The DUF1127 domain-containing protein from Rhodobacterales posed a problem of mixed chemistry. Its largely helical site placed leucines and isoleucines among glutamates, an aspartate and several arginines. A binder had to cover nonpolar surface while accommodating charges of both signs, since burying a charge without a partner is costly.

Target sequence: MACATNIHSPQARAADRLAAWWDTLQEAINRRLMMRRTVRELNQLSDRELSDLGIARYEIRRIAWHAAYGK

Starting antibody Fv: VH: QVQLQQSGPGLVKPSQTLSLTCGISGDSVTNSGAFWNWLRQSPSRGLEWLGRTRYDSSWRNDYAVSMKSRITINPDTSRNQFSLQLNSVTPEDTAVYYCARGGGGSGRPGRAGLAVWGRGTLVTVSS VL: QSVLTQPPSASGTPGQRVTISCSGSSSDGVYLPWNWYQQVPGKPPKLLIYYYDRRPSGVSDRFSGSKSGTSASLAISGLQSEDEADYYCEALSIRRRRWVFGGGTKLTVL

Folding the sequences together gives this model.
Amino acid sequence: MACATNIHSPQARAADRLAAWWDTLQEAINRRLMMRRTVRELNQLSDRELSDLGIARYEIRRIAWHAAYGK
Amino acid sequence: QVQLQQSGPGLVKPSQTLSLTCGISGDSVTNSGAFWNWLRQSPSRGLEWLGRTRYDSSWRNDYAVSMKSRITINPDTSRNQFSLQLNSVTPEDTAVYYCARGGGGSGRPGRAGLAVWGRGTLVTVSS
Amino acid sequence: QSVLTQPPSASGTPGQRVTISCSGSSSDGVYLPWNWYQQVPGKPPKLLIYYYDRRPSGVSDRFSGSKSGTSASLAISGLQSEDEADYYCEALSIRRRRWVFGGGTKLTVL
Repeated sequence: MACATNIHSPQARAADRLAAWWDTLQEAINRRLMMRRTVRELNQLSDRELSDLGIARYEIRRIAWHAAYGK
Repeated sequence: QVQLQQSGPGLVKPSQTLSLTCGISGDSVTNSGAFWNWLRQSPSRGLEWLGRTRYDSSWRNDYAVSMKSRITINPDTSRNQFSLQLNSVTPEDTAVYYCARGGGGSGRPGRAGLAVWGRGTLVTVSS
Repeated sequence: QSVLTQPPSASGTPGQRVTISCSGSSSDGVYLPWNWYQQVPGKPPKLLIYYYDRRPSGVSDRFSGSKSGTSASLAISGLQSEDEADYYCEALSIRRRRWVFGGGTKLTVL
């Protein structure tokens, strides 16, 4: 996360910090929703369907975590 | 070290059946950790997955929806190979055809992508 | 028509960093993991990146992958003339229950 130097008035600097904080919060929410959606969708598949995709059921949480929070 | 050797005719007449074979060395077609794929590539459609076969307690085939009515992929355990048959070909089926192996080396599926490819076979469909 | 959308072309000059994007539809749900292939003319595709950001043995660390939401990106740093090739993304679509490919991006090194 890059910090921006703000040379405007105090009100403009405060608004910039609030916007940055909001973006960080939105990203955290989006990652959590991604993980929950991924776990849900994979758990709805049968063991056979998972195997056809190359996934073991015990891997689902690890795969979902990586999809949401990994690089 | 797994290698794939493609063979088959490069010219097929319209309405006939295209038939290609992919030989496997360094692995077994029955390896349950592997998926045995056919793909093709043309200037108009780019890279296109056609289907695959896999052994997991039984032979399991999966085909692209657009190809389901015309395609068959057959494993041959005695020759350690798998084949592609595409029926009722038209000039639009002209492409370079590839076989490729997917699956993980640890027996855990879904992770390595298509790491091993055949060299490709140009198949021209023309009178 | 490809399930995953890539720009049809990209370009850069030697030494630059180039990024190639790959997008799935947010309405299609979850895509995971993302793989990338490089194809030099006249040769079969070569696996370049798998499982989001991992490189097979023999692939330069100039190539890196990343993801965000239903999208992924391939980055090539220190661009070289030999990087001129077609690049394809691939992902597992959970909704479609299969691996799907992008349409490819032709990278030109100027």

Every structure and every verdict on binding here was computed, and none was measured. Residues were numbered sequentially along each chain, without an antibody numbering scheme. Each mutant was made from, and compared with, the best design up to that point, called the baseline.

## Mutant 1

With heavy-chain R52A/light-chain V30A in place, the target was predicted to be engaged worse than by the baseline. Heavy-chain Arg52 in CDR-H2 had hydrogen-bonded to the backbone of target Asp52, which an alanine side chain cannot do. Light-chain Val30 in CDR-L1 had rested against target Arg37 and Thr38, while alanine reached only Thr38. Either truncation could have been responsible, and the starting design stayed.

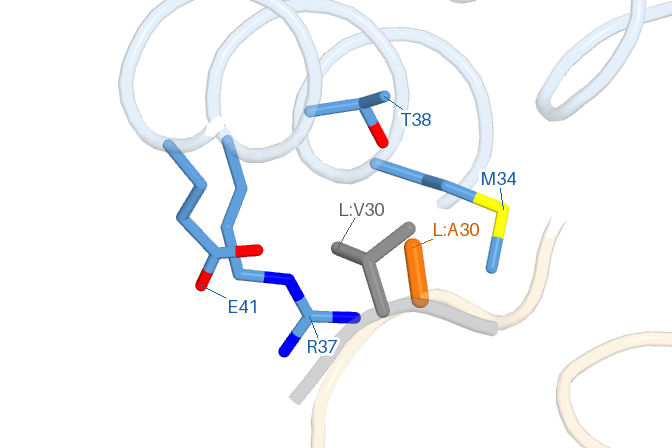
Light-chain V30A beside target Met34, Arg37, Thr38 and Glu41, with the old side chain gray, the new one orange and target residues blue. Only one of the repeated predictions is pictured each time, with dashes for its possible hydrogen bonds; the text follows the consensus of the predictions, so the two can differ.

## Mutant 2

The binder with light-chain Y52W/R97D was expected to bind far less avidly than the baseline. Tyr52 in CDR-L2 had lain against target His66 and Ala67, and Arg97 in CDR-L3 had formed a salt bridge with target Glu49. The mutant could not be placed reliably, so repulsion between the new aspartate and that glutamate was only a plausible inference. Both substitutions were dropped.

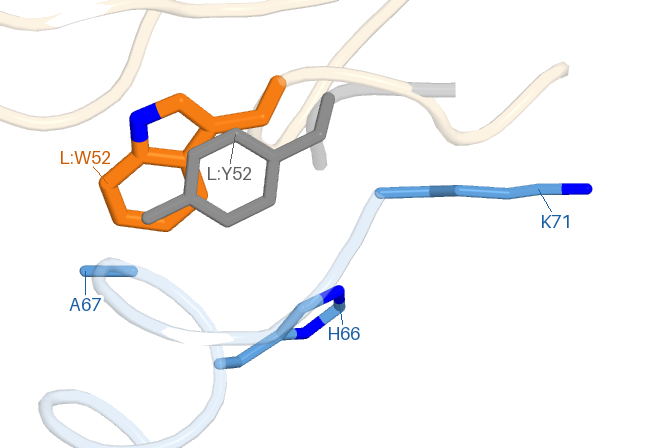
Light-chain Y52W, laid onto the earlier design's pose, near target His66, Ala67 and Lys71.

## Mutant 3

The light-chain Y51S/I94S change hurt predicted binding and was discarded. Tyr51 in CDR-L2 had hydrogen-bonded to target Arg62 and His66, while Ile94 in CDR-L3 had covered target Glu41 and Leu42. Serine offers neither the reach of tyrosine nor the nonpolar bulk of isoleucine, although the modelled complex was too uncertain to show what had been lost.

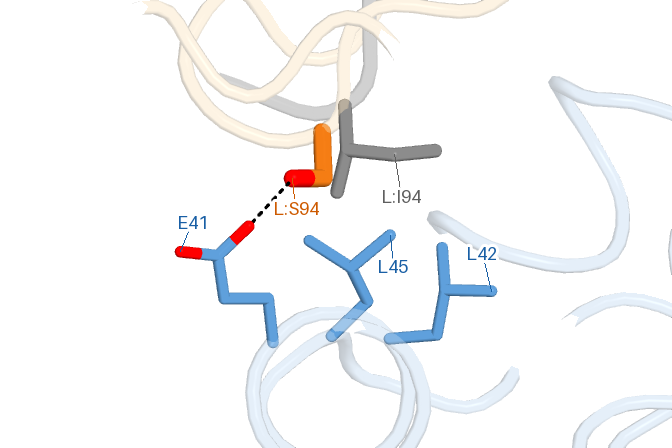
Light-chain I94S with target Glu41, Leu42 and Leu45.

## Mutant 4

The call for light-chain Y52S/I94V was that computed binding went down. Serine removed the aromatic ring beside target His66 and Ala67, and valine trimmed one carbon from the side chain facing target Glu41 and Leu42. No dependable binding geometry emerged, and even the conservative valine could not be cleared of blame. The baseline was unchanged.

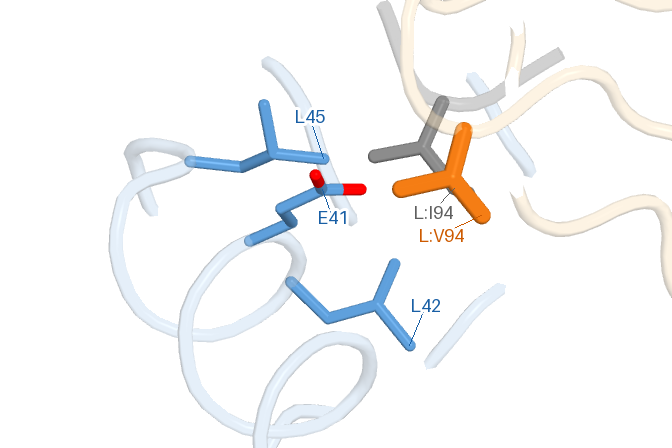
Light-chain I94V with target Glu41, Leu42 and Leu45.

## Mutant 5

The model said that light-chain I94P/R97K strengthened the interface with the target. Both CDR-L3 positions kept their partners: Pro94 sat against target Glu41 and Leu42, and Lys97 preserved the contact with target Leu45 and the salt bridge to Glu49.

The gains appeared nearby. Target Glu41 acquired a salt bridge from light-chain Arg95, plus packing and a backbone hydrogen bond from light-chain Val30. Proline restricts the backbone and may have settled the loop in a useful shape, but its effect was not separated from the lysine's. This mutant became the baseline.

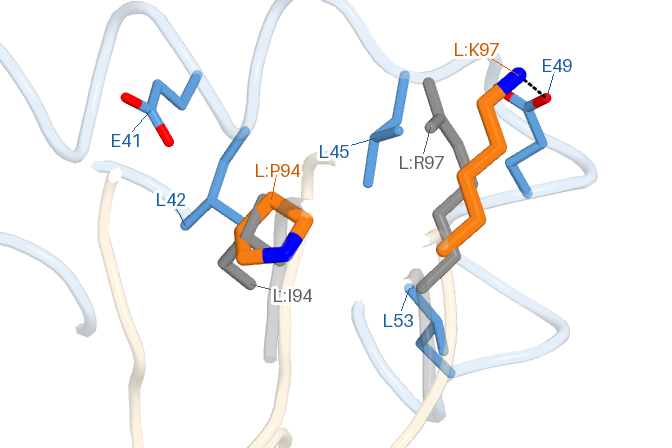
Light-chain I94P/R97K with target Glu41, Leu42, Leu45, Glu49 and Leu53.

## Mutant 6

For heavy-chain P109R/light-chain R98I, the direction of predicted binding was downward. Pro109 in CDR-H3 had nestled against target Ile55 and Glu59. Arginine might have paired with that glutamate, yet it found no lasting contact. Light-chain position 98 only grazed target Leu53 with either residue, while light-chain Tyr51 lost its packing against target His66. The pair was not kept.

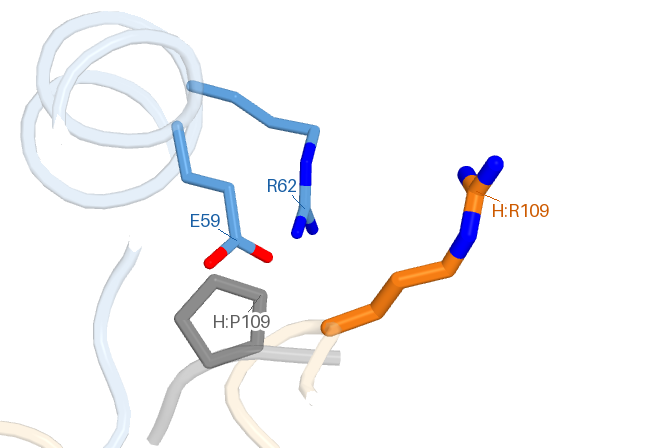
Heavy-chain P109R near target Glu59 and Arg62, with the old binder laid onto the new pose.

## Mutant 7

With light-chain P33I/P94I in place, the modelled target was engaged about as well as by the baseline. In CDR-L1, Ile33 reached target Ile63, where proline had made no consistent contact. The restored light-chain Ile94 still covered target Glu41 and Leu42, but light-chain Val30 lost its hold on target Arg37 and Glu41. Gains and losses may have cancelled, and the baseline kept both prolines.

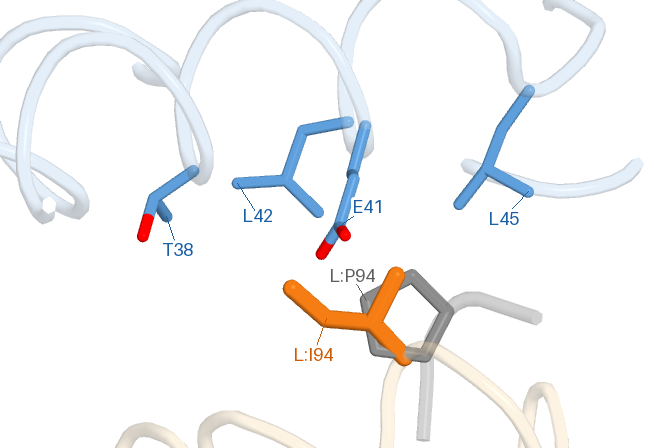
Light-chain P94I with target Thr38, Glu41, Leu42 and Leu45.

## Mutant 8

The binder with light-chain P33E/D53Q was predicted to bind far more avidly than the baseline. The substituted residues' own contacts did not explain this: Glu33 in CDR-L1 merely brushed target Ile63, and Gln53 in CDR-L2 was as marginal to target Lys71 as aspartate had been.

The visible gain was in CDR-H3, where heavy-chain Arg111 now hydrogen-bonded to the backbone of target Gly54 and lay against Gly54 and Ile55. Heavy-chain Pro109 meanwhile left target Glu59. An indirect adjustment of the loops seemed possible, though neither substitution could be credited alone. Both were carried forward as the new baseline.

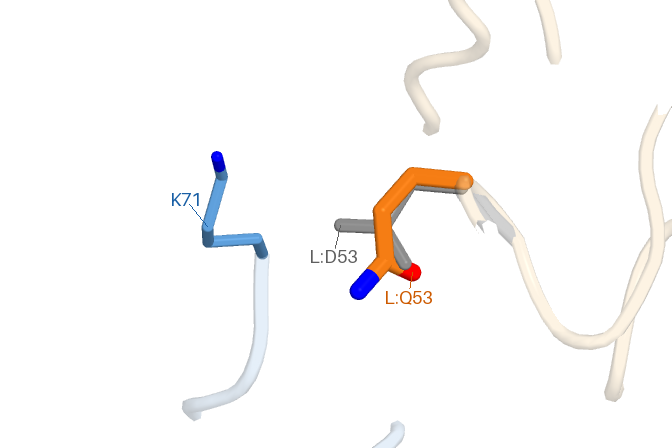
Light-chain D53Q beside target Lys71.

## Mutant 9

The heavy-chain R111E/light-chain E33I change hurt computed binding. Heavy-chain Arg111 had touched target Gly54, Ile55 and Ile63 and formed a salt bridge with Glu59. Glutamate, shorter and of the same charge as that partner, held none of these contacts. Light-chain Ile33 gained packing against target Ile63, apparently too little to compensate, and the mutant was set aside.

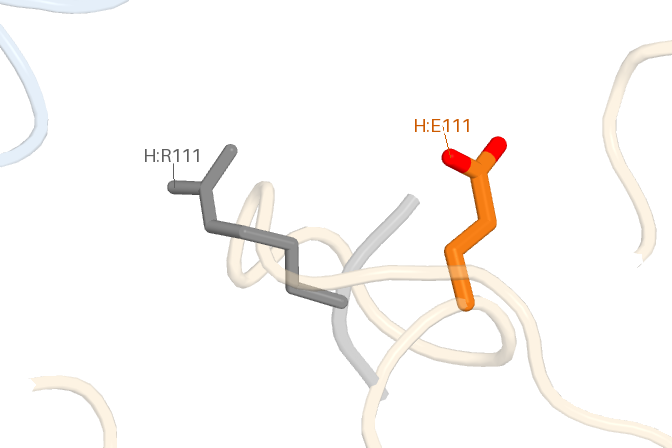
Heavy-chain R111E, with the old binder laid onto the new pose and no target residue near enough to be drawn.

## Mutant 10

For light-chain V30N/Q53W, the call was that predicted binding fell. Light-chain Val30 had fitted against target Met34, Arg37, Thr38 and Glu41. Asparagine traded much of that packing for hydrogen bonds to target Thr38 and the Met34 backbone, while light-chain Trp53 leaned on target Lys71. A polar group must shed water to form such bonds, so they may not have repaid the lost nonpolar contact. Neither substitution was retained.

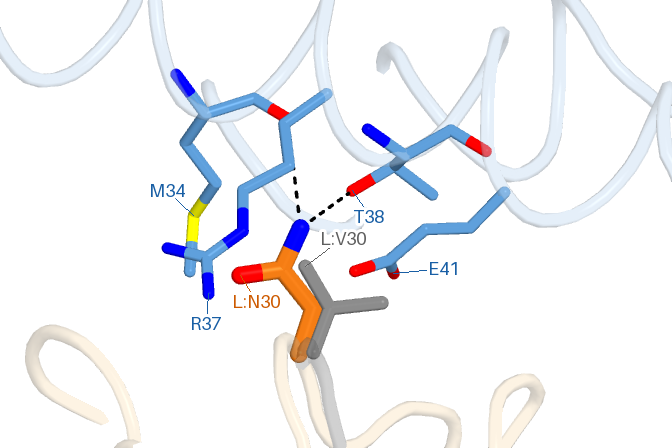
Light-chain V30N with target Met34, Arg37, Thr38 and Glu41.

## Mutant 11

According to the model, heavy-chain P109Q/light-chain L92R weakened the interface. In CDR-L3, Arg92 kept leucine's packing against target Leu53 and added a hydrogen bond to its backbone. However, heavy-chain Gln109 lost proline's contact with target Gly54, and heavy-chain Arg111 stopped packing against target Gly54, Ile55 and Ile63. Disturbance of CDR-H3, from either substitution, was the likely cost. The baseline stood.

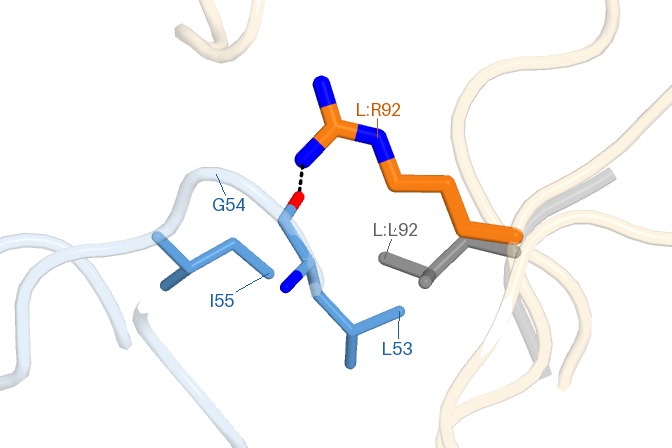
Light-chain L92R with target Leu53, Gly54 and Ile55.

## Mutant 12

With heavy-chain R60K/light-chain R98K, predicted binding moved in no clear direction. Arg60 in CDR-H2 had made a hydrogen bond to target Ser51 and a salt bridge to Asp52, but had also sat near the like charge of target Arg48. Lysine kept only the packing against that arginine. Relief of repulsion and a new salt bridge from heavy-chain Arg108 to target Glu59 may have balanced the losses. Light-chain position 98 stayed peripheral, and the pair was not adopted.

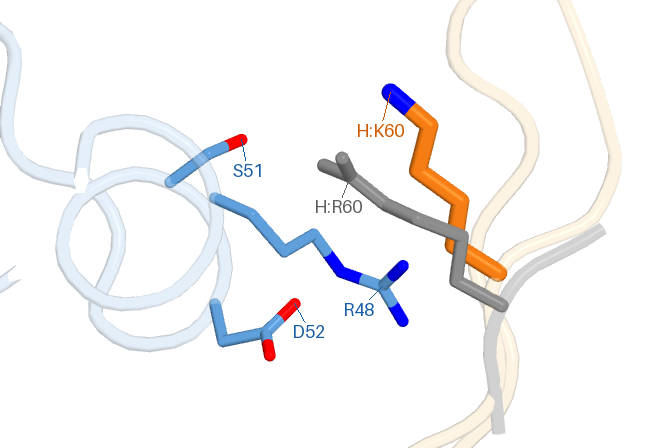
Heavy-chain R60K with target Arg48, Ser51 and Asp52.

## Mutant 13

With light-chain L92R/P94L in place, the target was predicted to be engaged far worse than by the baseline. Light-chain Arg92 again bonded to the backbone of target Leu53, and heavy-chain Arg111 again lost contact with target Gly54. Light-chain Leu94 touched target Leu42 but no longer Glu41, and heavy-chain Phe35 came away from target Asp52. The recurrence suggested that arginine at light-chain position 92 unsettled CDR-H3, with the leucine possibly adding to the damage. The mutant was rejected.

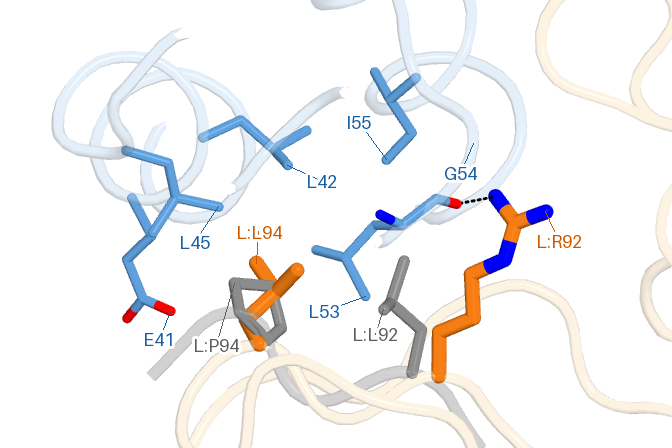
Light-chain L92R/P94L with target Glu41, Leu42, Leu45, Leu53, Gly54 and Ile55.

## Mutant 14

The binder with light-chain G29E/E33W was expected to bind about as avidly as the baseline. In CDR-L1, Gly29 had skimmed target Glu41, and glutamate there found no stable partner. Light-chain Trp33 covered target Ile55 and Ile63, a reasonable nonpolar match, but heavy-chain Phe35, Arg54 and Arg60 each gave up a contact. Glutamate at light-chain position 33 thus appeared replaceable in this setting, though the baseline was kept.

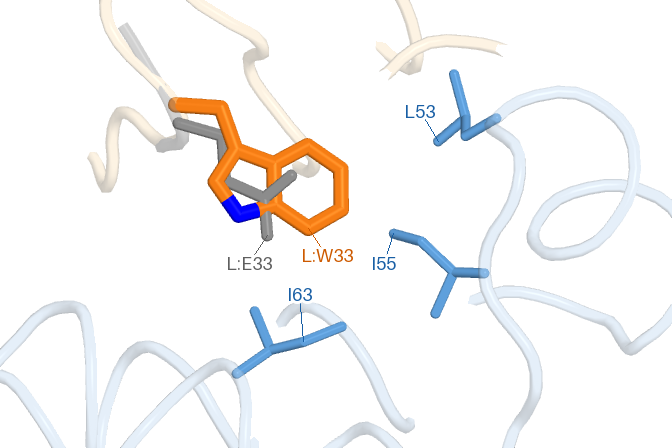
Light-chain E33W with target Leu53, Ile55 and Ile63.

## Mutant 15

The light-chain G29A/L32A change hurt predicted binding severely. Leu32 in CDR-L1 had pressed against target Thr38 and Leu42, whereas alanine made only glancing contact with target Ile63 and Ala67. Light-chain Val30 also lost its packing and backbone hydrogen bond with target Glu41. New contacts, including light-chain Ala29 against target Arg37, did not rescue the mutant. Lost leucine bulk was a likely cause, although replacing a flexible glycine could also have reshaped the loop. Both were discarded.

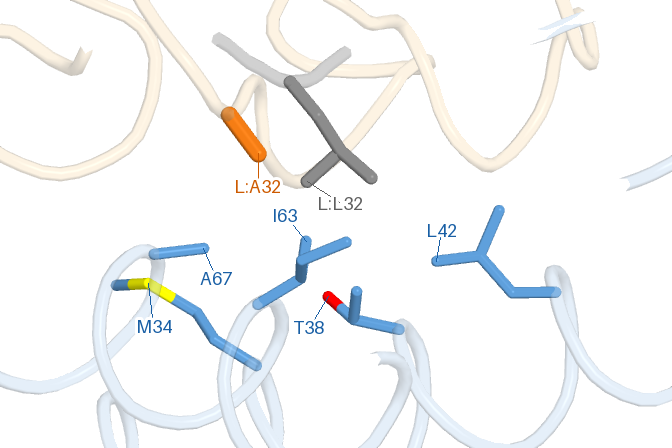
Light-chain L32A with target Met34, Thr38, Leu42, Ile63 and Ala67.

## Mutant 16

The model indicated that heavy-chain R54S/light-chain V30H greatly weakened the interface. Arg54 in CDR-H2 had hydrogen-bonded to both the backbone and side chain of target Ser51. Serine was probably too short to do the same, and histidine may have fitted poorly where light-chain Val30 met the target helix. With no trustworthy placement of the mutant, both ideas remained conjecture, and the baseline stayed.

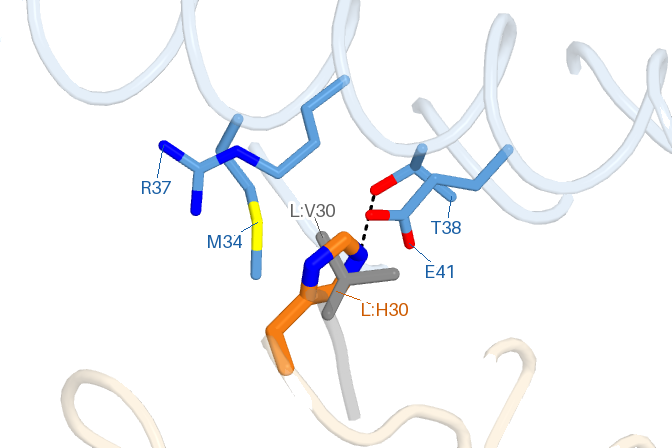
Light-chain V30H with target Met34, Arg37, Thr38 and Glu41.

## The resulting design

The best design overall was mutant 8, which carried light-chain P33E/D53Q/I94P/R97K on an unchanged heavy chain. It was predicted to bind far better than the start, with a confidently modelled interface.

Final sequences: VH: QVQLQQSGPGLVKPSQTLSLTCGISGDSVTNSGAFWNWLRQSPSRGLEWLGRTRYDSSWRNDYAVSMKSRITINPDTSRNQFSLQLNSVTPEDTAVYYCARGGGGSGRPGRAGLAVWGRGTLVTVSS VL: QSVLTQPPSASGTPGQRVTISCSGSSSDGVYLEWNWYQQVPGKPPKLLIYYYQRRPSGVSDRFSGSKSGTSASLAISGLQSEDEADYYCEALSPRRKRWVFGGGTKLTVL

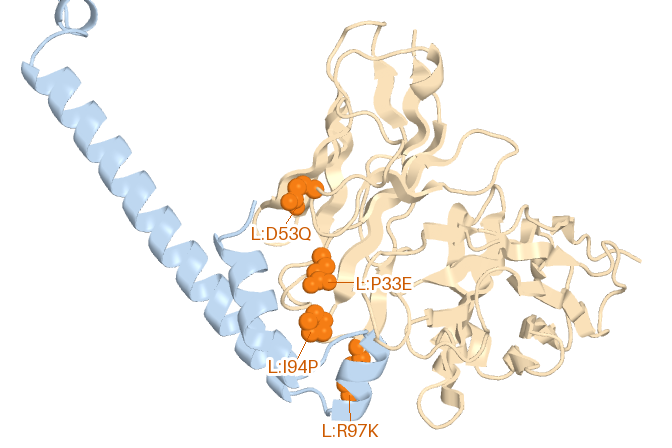
The whole final complex, with the target pale blue, the binder pale orange and side chains that differ from the start as orange spheres.

Because substitutions always came in pairs, the preferences of single positions were inferred. The predictions favored nonpolar side chains where the light chain met the target: Val30, Leu32 and Pro94 along the target helix from Met34 to Leu42, and Leu92 against target Leu53. Isoleucine was tolerated at light-chain position 94 alongside P33I. Light-chain Glu33 and Gln53 were favored together despite making little direct contact.

Around this packing, the predictions favored positive side chains facing the target's acids: light-chain Arg95 at Glu41, light-chain Lys97 at Glu49 and heavy-chain Arg111 at Glu59. That last arginine also covered the target's Gly54 and Ile55 loop, beside a compact heavy-chain Pro109. Heavy-chain Arg52 and Arg54 supplied long hydrogen-bond donors to target Asp52 and Ser51, while the aromatic heavy-chain Phe35 and light-chain Tyr51 rested against target Gly54 and His66, respectively.

The predictions disfavored mutants that shrank the nonpolar or aromatic contacts, reversed the charges facing target Glu49 or Glu59, or put polar residues at light-chain positions 30 and 92. An added hydrogen bond was a poor trade when it came with the loss of established packing in CDR-L1 or CDR-H3.